Our target is a discoidin domain-containing protein from Bacteroides uniformis.

Here is its sequence: MLTARLFDGEKPIGKSLHLRTDYHKGIGKKITYAPGGRYYQHKEVYKGGGDAGLLDGLRGGKSYMDGRWQDFCPNDLDAIIDLGEVTAIHRVMANFMQIRTPQVFLPAKVEVWASVDGKNFTLLGSDICSEEEAGKDVIFRDFGWIGTPTEARYVRFHAIQGKKQFLFTDEIVIQ

And here is the 78-residue minibinder we start from: MSILELLRRLIYYIAKYIETRDPKYLDEIESTLLKILRKNYPELSEEEIEKKAKETMKILEEQMKDPEANGNRIEIIV

In silico complex, binder last:
């Protein structure tokens, strides 16, 4: 979890900065969004670092307004990440929030696909939102795939809308 | 530039150094860290800022040697 809170040891002093990030293979890599998958933005704060913001290593807090979350509405999040070379991956995950009052909902399903050539993609797995999770007022839930190490250069992350309202996520972590 | 944008830049250069081991990225990490420290501690002299940066770089370089040994976590407090 990335933290930008500032401390000096156990007590705050002015604006001590606490940086914590989890290195992953996707940081700084190229990400491309499917046509119509990008949100037509009504607020700058929801851009979460712009087109590259899902691969910037910064994680969001509890507020979708903290500048670290990126929204998709009403279209799916459907992105292809080019890792730059074929490498082994075993985990592809993104965190989504649900806060029902402002119409922020979990995806119905996430599919993760992989490719070595950028043309032929194989489904690695899917992660389906349960009825229990969909019914919660407030929840943060990781969606994706964990499996045996698989050779990939390209990763497609597809979060399929359930309610066709706001999807908010902060980072696509590829390990 | 905001602290948030500087943190994005710092993380980017950390990731590039881990991936490539090109020492130019250590220079970029330190340069970005200096900008963060100057913004966060406007009351400190340049000498004090440079000292904090060097101490912090030492911690970062140790963590970056083998990120998997610490669960890929990179963590500093400044």
């Amino acid at each position: 979890m990335l933290t930008a809170r500032l401390f000096d040891g156990e007590k705050p002093i002015g604006k001590s900065l606490h940086l914590r990030t989890d290195y992953h293979k996707g940081i700084g890599k190229k990400i491309t969004y499917a046509p119509g998958g990008r949100y037509y933005q009504h607020k700058e704060v929801y851009k979460g670092g712009g087109d590259a913001g899902l691969l910037d290593g910064l994680r969001g807090g509890k507020s979708y307004m903290d500048g670290r979350w990126q929204d998709f509405c009403p279209n799916d999040l459907d992105a292809i990440i080019d890792l730059g070379e074929v490498t082994a991956i075993h985990r592809v995950m993104a965190n989504f929030m649900q806060i029902r009052t402002p119409q922020v909902f979990l995806p119905a399903k996430v599919e993760v696909w992989a490719s070595v050539d950028g043309k032929n993609f194989t489904l690695l797995g899917s992660d389906i939102c349960s009825e229990e999770e969909a019914g919660k007022d407030v929840i943060f839930r990781d969606f994706g795939w964990i499996g045996t190490p698989t050779e990939a250069r390209y990763v497609r992350f597809h979060a399929i809308q359930g309610k066709k309202q706001f999807l908010f996520t902060d980072e696509i972590v590829i390990q | 530039m905001s602290i948030l944008e500087l943190l994005r830049r710092l993380i980017y250069y950390i990731a590039k150094y881990i991936e490539t081991r090109d020492p130019k990225y250590l220079d970029e990490i330190e340069s970005t860290l200096l900008k963060i420290l100057r913004k966060n501690y406007p009351e400190l002299s340049e000498e004090e800022i440079e000292k904090k940066a060097k101490e912090t770089m030492k911690i970062l370089e140790e963590q970056m040697k083998d990120p998997e040994a610490n669960g890929n976590r990179i963590e500093i407090i400044v």

All structures here are computed, and every effect on binding reflects a model's judgment of the predicted interface rather than a measurement.

We begin with three mutations in the binder, L7E, Y41H and L44W, and predicted affinity is higher. On the binder's first helix, L7 rested against target L19. The glutamate lies along target L17, L19 and L58 and adds a salt bridge to R68. Binder position 41 only grazes the target before and after, and 44 makes no lasting contact. The new charge pair is thus a plausible cause, though we cannot separate the mutations. All three are carried forward.

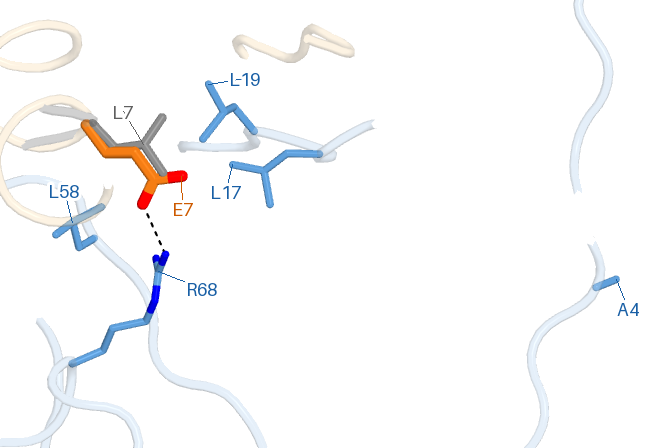
L7E beside target A4, L17, L19, L58 and R68, with the old side chain in gray, the new one in orange and target residues in blue. The close-ups each come from a single predicted structure, whose polar contacts are dashed; the text goes by what most predictions agree on, which may be fewer bonds.

Next comes N40H, on the second helix, which leaves predicted affinity about the same. The asparagine only brushed target K15, S16 and L17. Histidine sits against K15 and L17 and hydrogen bonds to the K15 backbone, but the closer contact brings no clear benefit, so we keep N40.

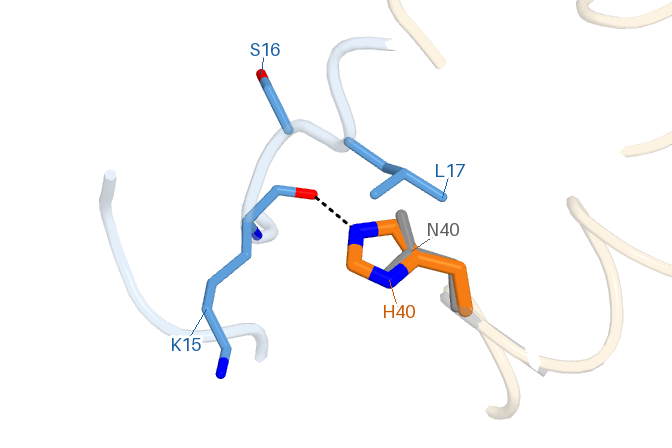
N40H with target K15, S16 and L17.

On the binder's strand, I76A is predicted to improve binding. Alanine keeps the backbone hydrogen bond to target L19 but gives up the isoleucine's packing against it. Elsewhere, binder R8 gains contact with target G49. Perhaps a smaller side chain lets the binder settle differently, though the contacts offer no clear explanation. A76 joins the best design so far.

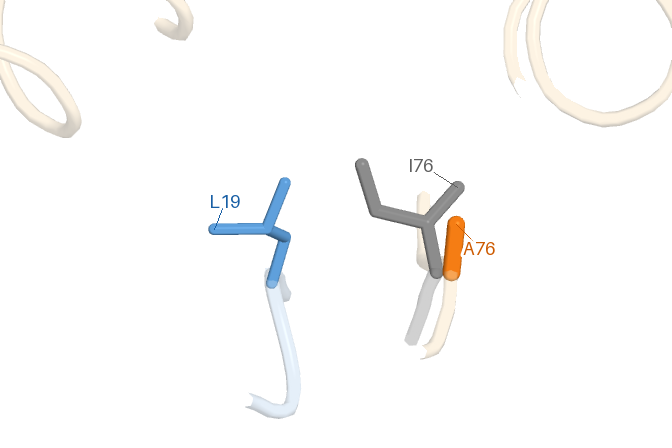
I76A next to target L19.

Now take R8P, N40G and P67R together. Predicted affinity is far lower, and the binder can no longer be placed reliably. Binder R8 had a salt bridge to target D56, a hydrogen bond to the G67 backbone and packing against G49 and L58, while the other two residues hardly met the target. Proline cannot replace those polar contacts, and both proline and glycine tend to weaken helices. Either effect could contribute, and we drop the set.

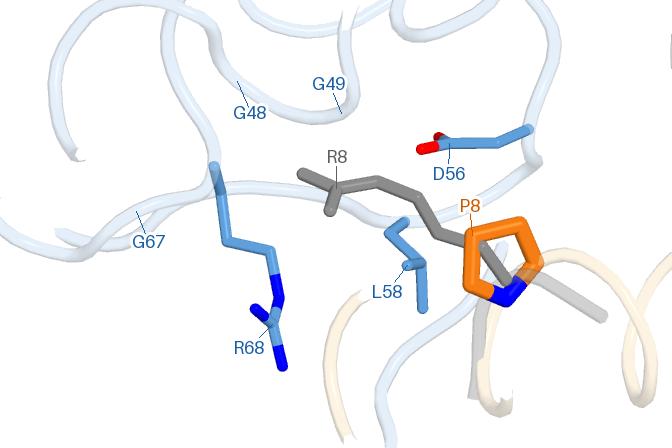
R8P among target G48, G49, D56, L58, G67 and R68.

With E19D, on the first helix, predicted affinity is essentially unchanged. The glutamate sat near the like charge of target E85, whereas aspartate forms a salt bridge with target K29 and a hydrogen bond with Y23. That looks attractive, but polar contacts must compete with water and may net little. E19 stays.

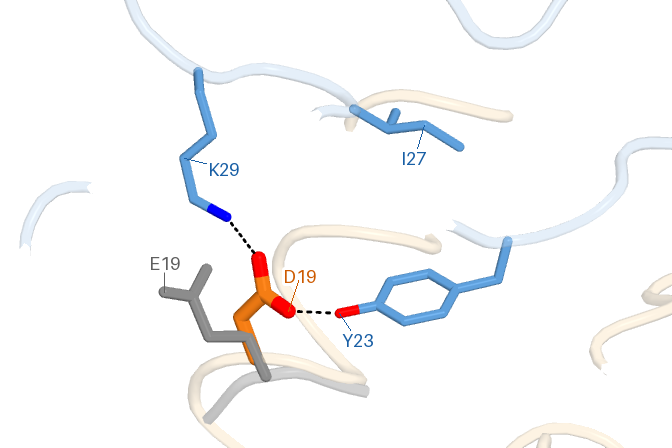
E19D near target Y23, I27 and K29.

The combination of I11L, I74M and V78Q is predicted to impair binding severely, and it yields no dependable bound structure. Binder I11 nestled among target T21, I27, G57 and L58. On the strand, I74 lay against target T21, and V78 against target L17 and L19. Reshaping these nonpolar contacts and making one polar probably spoils the fit, but we cannot blame any one mutation. None is kept.

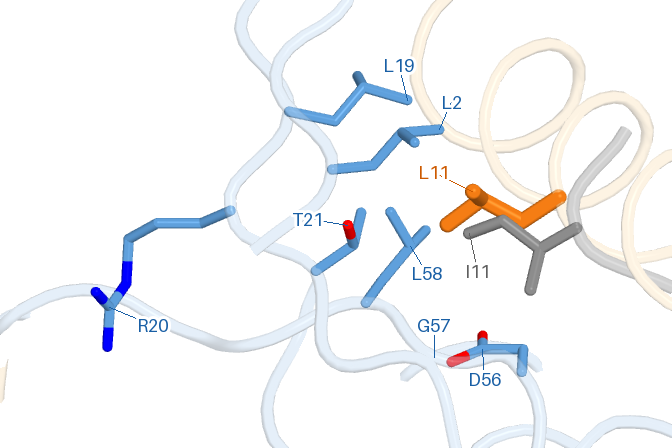
I11L surrounded by target L2, L19, R20, T21, D56, G57 and L58.

What about V78R alone? Predicted affinity is much lower. The backbone still bonds to target L17, and now to S16 too, but the valine's packing against L17 and L19 is gone. Binder E75 also loses its hold on target H18. This end of the strand seems to need a nonpolar side chain as well as backbone pairing, so valine remains.

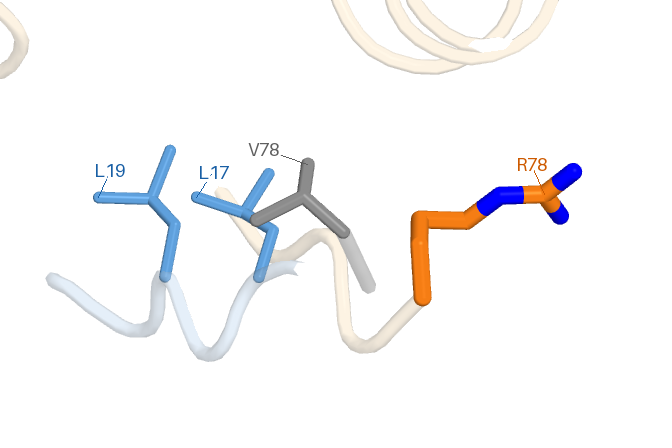
V78R alongside target L17 and L19.

Another design brings together N72H, I74Q and V78F, and is predicted to impair binding greatly. The original residues made backbone hydrogen bonds to target Y23, T21 and L17, respectively. All of these vanish as the binder shifts and picks up contacts with target L2, L6 and K15. Those apparently cannot replace the strand pairing. We cannot tell which mutation drives the shift, and we discard all three.

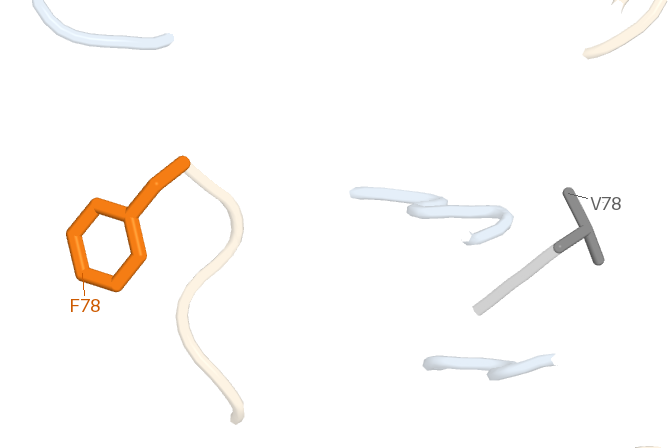
V78F, with the old binder laid onto the new pose and no target residue near enough to draw.

Back on the first helix, L10M makes little difference to predicted affinity. Leucine only skimmed target L19, and the longer, flexible methionine reaches it properly. That extra contact seems to count for little, and we retain L10.

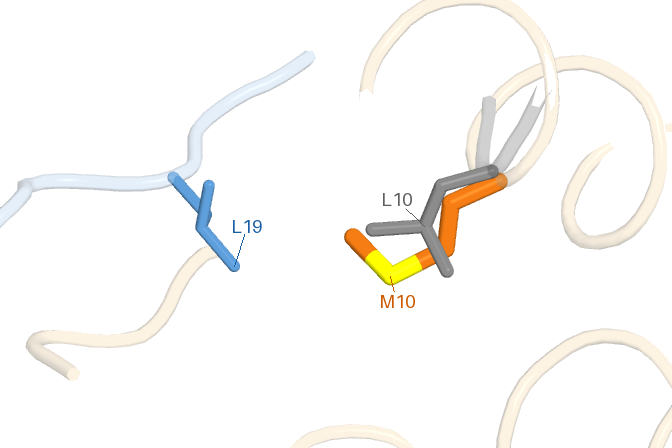
L10M beside target L19.

Near the start of that helix, L4N gives a lower predicted affinity. Leucine packed against target L58, G67 and R68. Asparagine still touches L58 and makes hydrogen bonds to R68 and the D66 backbone. The likely lesson is that these bonds do not repay the loss of nonpolar packing. We stay with leucine.

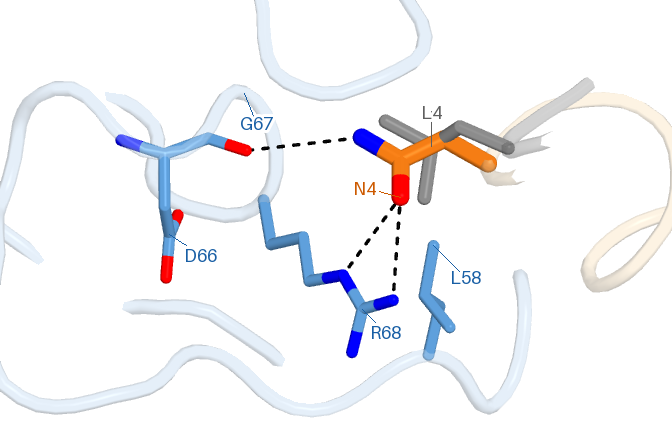
L4N with target L58, D66, G67 and R68.

Consider R8N, A15F and E19W, all on the first helix. Together they are predicted to impair binding heavily, leaving the binder's position uncertain. Asparagine lacks the charge that paired with target D56. Phenylalanine adds bulk where alanine fitted against target Y23 and I27, and tryptophan adds more a turn away. Any of these could matter, and none goes forward.

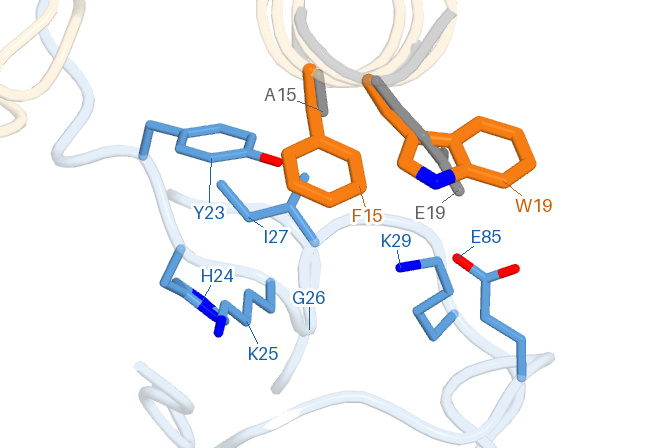
A15F and E19W, laid onto the earlier design's pose, with target Y23, H24, K25, G26, I27, K29 and E85.

In the loop leading into the binder's strand, N72G lowers predicted affinity. Both residues make a backbone hydrogen bond with target Y23, but only asparagine also packs against it. Losing that contact, perhaps along with a floppier loop, could explain the drop. N72 is retained.

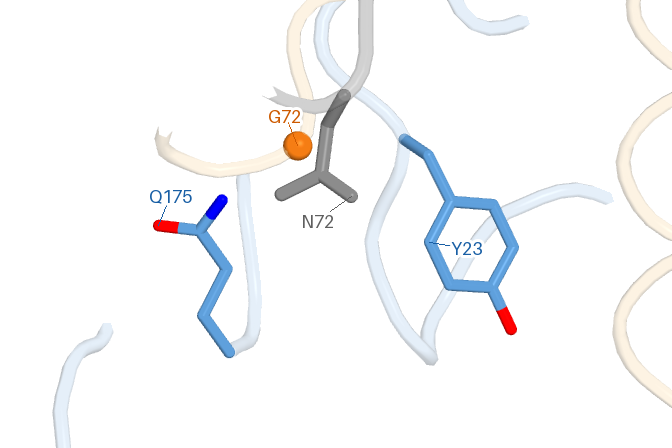
N72G near target Y23 and Q175.

We return to the second helix with N40W, which is predicted to improve binding. Where asparagine made only glancing contact, tryptophan spreads over target K11, S16 and L17. It hydrogen bonds to the backbone of target K15, while its own backbone bonds to K11. Histidine also reached K15 without a clear gain, so the broader coverage of the larger ring may be what matters. W40 becomes part of the best design so far.

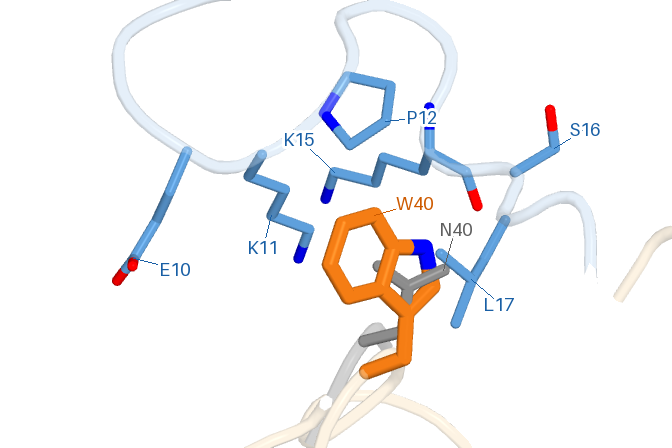
N40W with target E10, K11, P12, K15, S16 and L17.

Put the same residue on the first helix, as A15W, and predicted affinity is far lower. Alanine sat against target Y23 and I27. Tryptophan contacts T21 and Y23 instead, while binder L4 and R8 both lose their packing against target L58. The ring probably props the helix out of its seat, so we keep alanine.

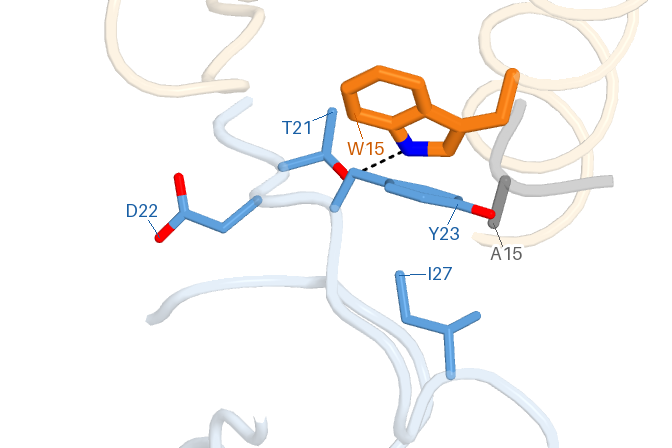
A15W among target T21, D22, Y23 and I27.

A charge reversal, E19R, leaves predicted affinity roughly where it was. In the best design so far, the glutamate pairs with target K29 but lies near E85. Arginine packs against target Y23 and hydrogen bonds to it and to the backbone of H24, K25 and I27, yet it faces the like charge of K29. Gains and costs may cancel, and E19 stays.

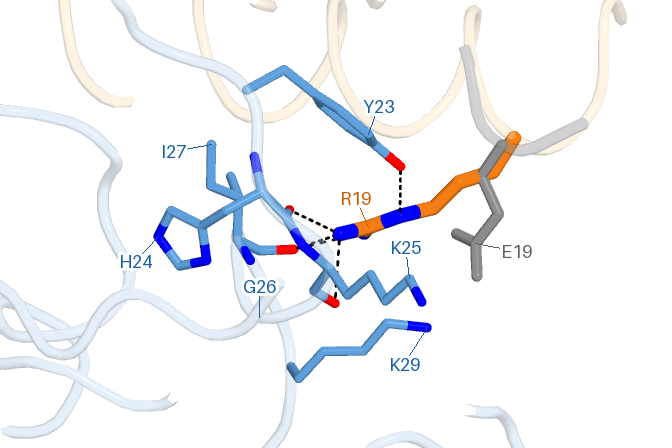
E19R beside target Y23, H24, K25, G26, I27 and K29.

The single mutation R8W is predicted to impair binding sharply. Tryptophan still touches target D56, but the salt bridge, the hydrogen bond to G67 and the packing against G49 and L58 all disappear. Binder L4 also loses contact with target G67 and R68. This site appears to depend on arginine's charge and reach, and we keep R8.

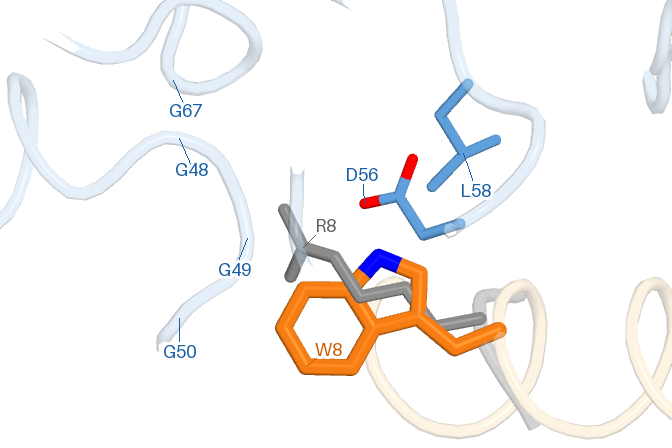
R8W with target G48, G49, G50, D56, L58 and G67.

With A15I, I18R and E43S, predicted affinity is much lower, and no trustworthy binding arrangement emerges. Binder A15 and I18 both leaned on target Y23, whereas E43 had no stable partner on the target. Added bulk and charge around that tyrosine are reasonable suspects, though this design does not isolate them. We set it aside.

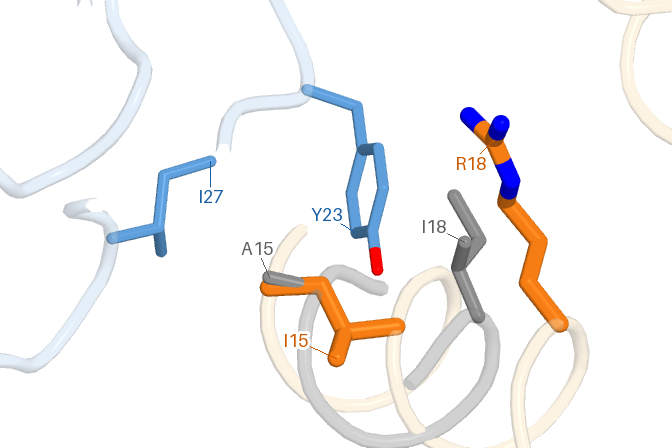
A15I and I18R next to target Y23 and I27.

Now try A15E by itself. It is predicted to impair binding strongly. Glutamate touches target Y23 and I27, as alanine did, but contacts loosen along the helix: binder L4 leaves target L58, binder R8 loses its bond to target G67, and binder Y12 leaves target G28. Every replacement tried here is larger than alanine, which suggests a shortage of room. A15 stays.

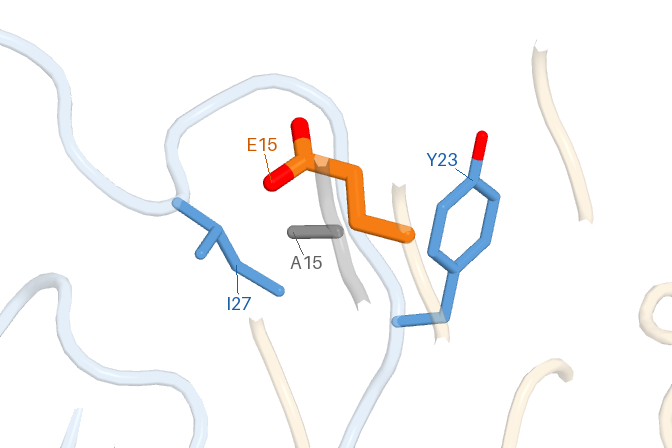
A15E beside target Y23 and I27.

The best design overall therefore carries L7E, N40W, Y41H, L44W and I76A. Its predicted affinity is far higher than that of the starting design, and its interface is modelled with confidence.

Here is its sequence: MSILELERRLIYYIAKYIETRDPKYLDEIESTLLKILRKWHPEWSEEEIEKKAKETMKILEEQMKDPEANGNRIEAIV

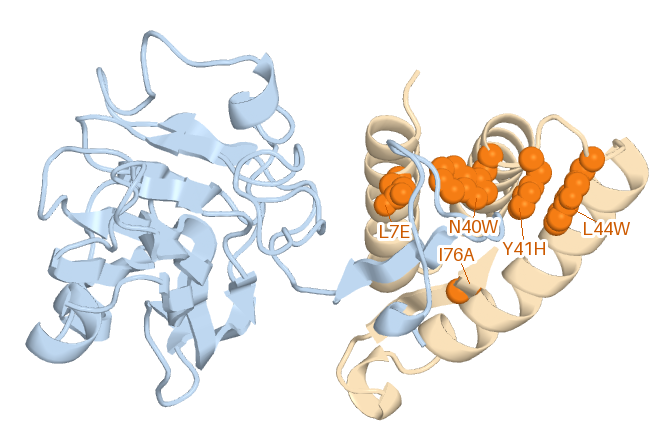
The whole final complex, with the target in pale blue, the binder in pale orange and side chains that differ from the start as orange spheres.

So what does this target want? On the binder's first helix, the predictions favor leucine at 4 against target L58, arginine at 8 paired with target D56, and a small alanine at 15 against target Y23 and I27. Binder I11 and I18 add nonpolar packing and E7 pairs with target R68, although these positions were changed only in combinations. On the second helix, a broad aromatic residue at 40 is favored over target K11, S16 and L17.

The predictions also favor keeping binder residues 72 to 78 paired, backbone to backbone, with the target stretch from L17 to Y23, using asparagine at 72, a small alanine at 76 and a nonpolar valine at 78. Binder positions 10 and 19 tolerate the single mutations tried without a clear gain. For predicted binding, avoid bulk at 15, losing the arginine at 8, glycine at 72, and trading the nonpolar packing at 4 or 78 for extra hydrogen bonds.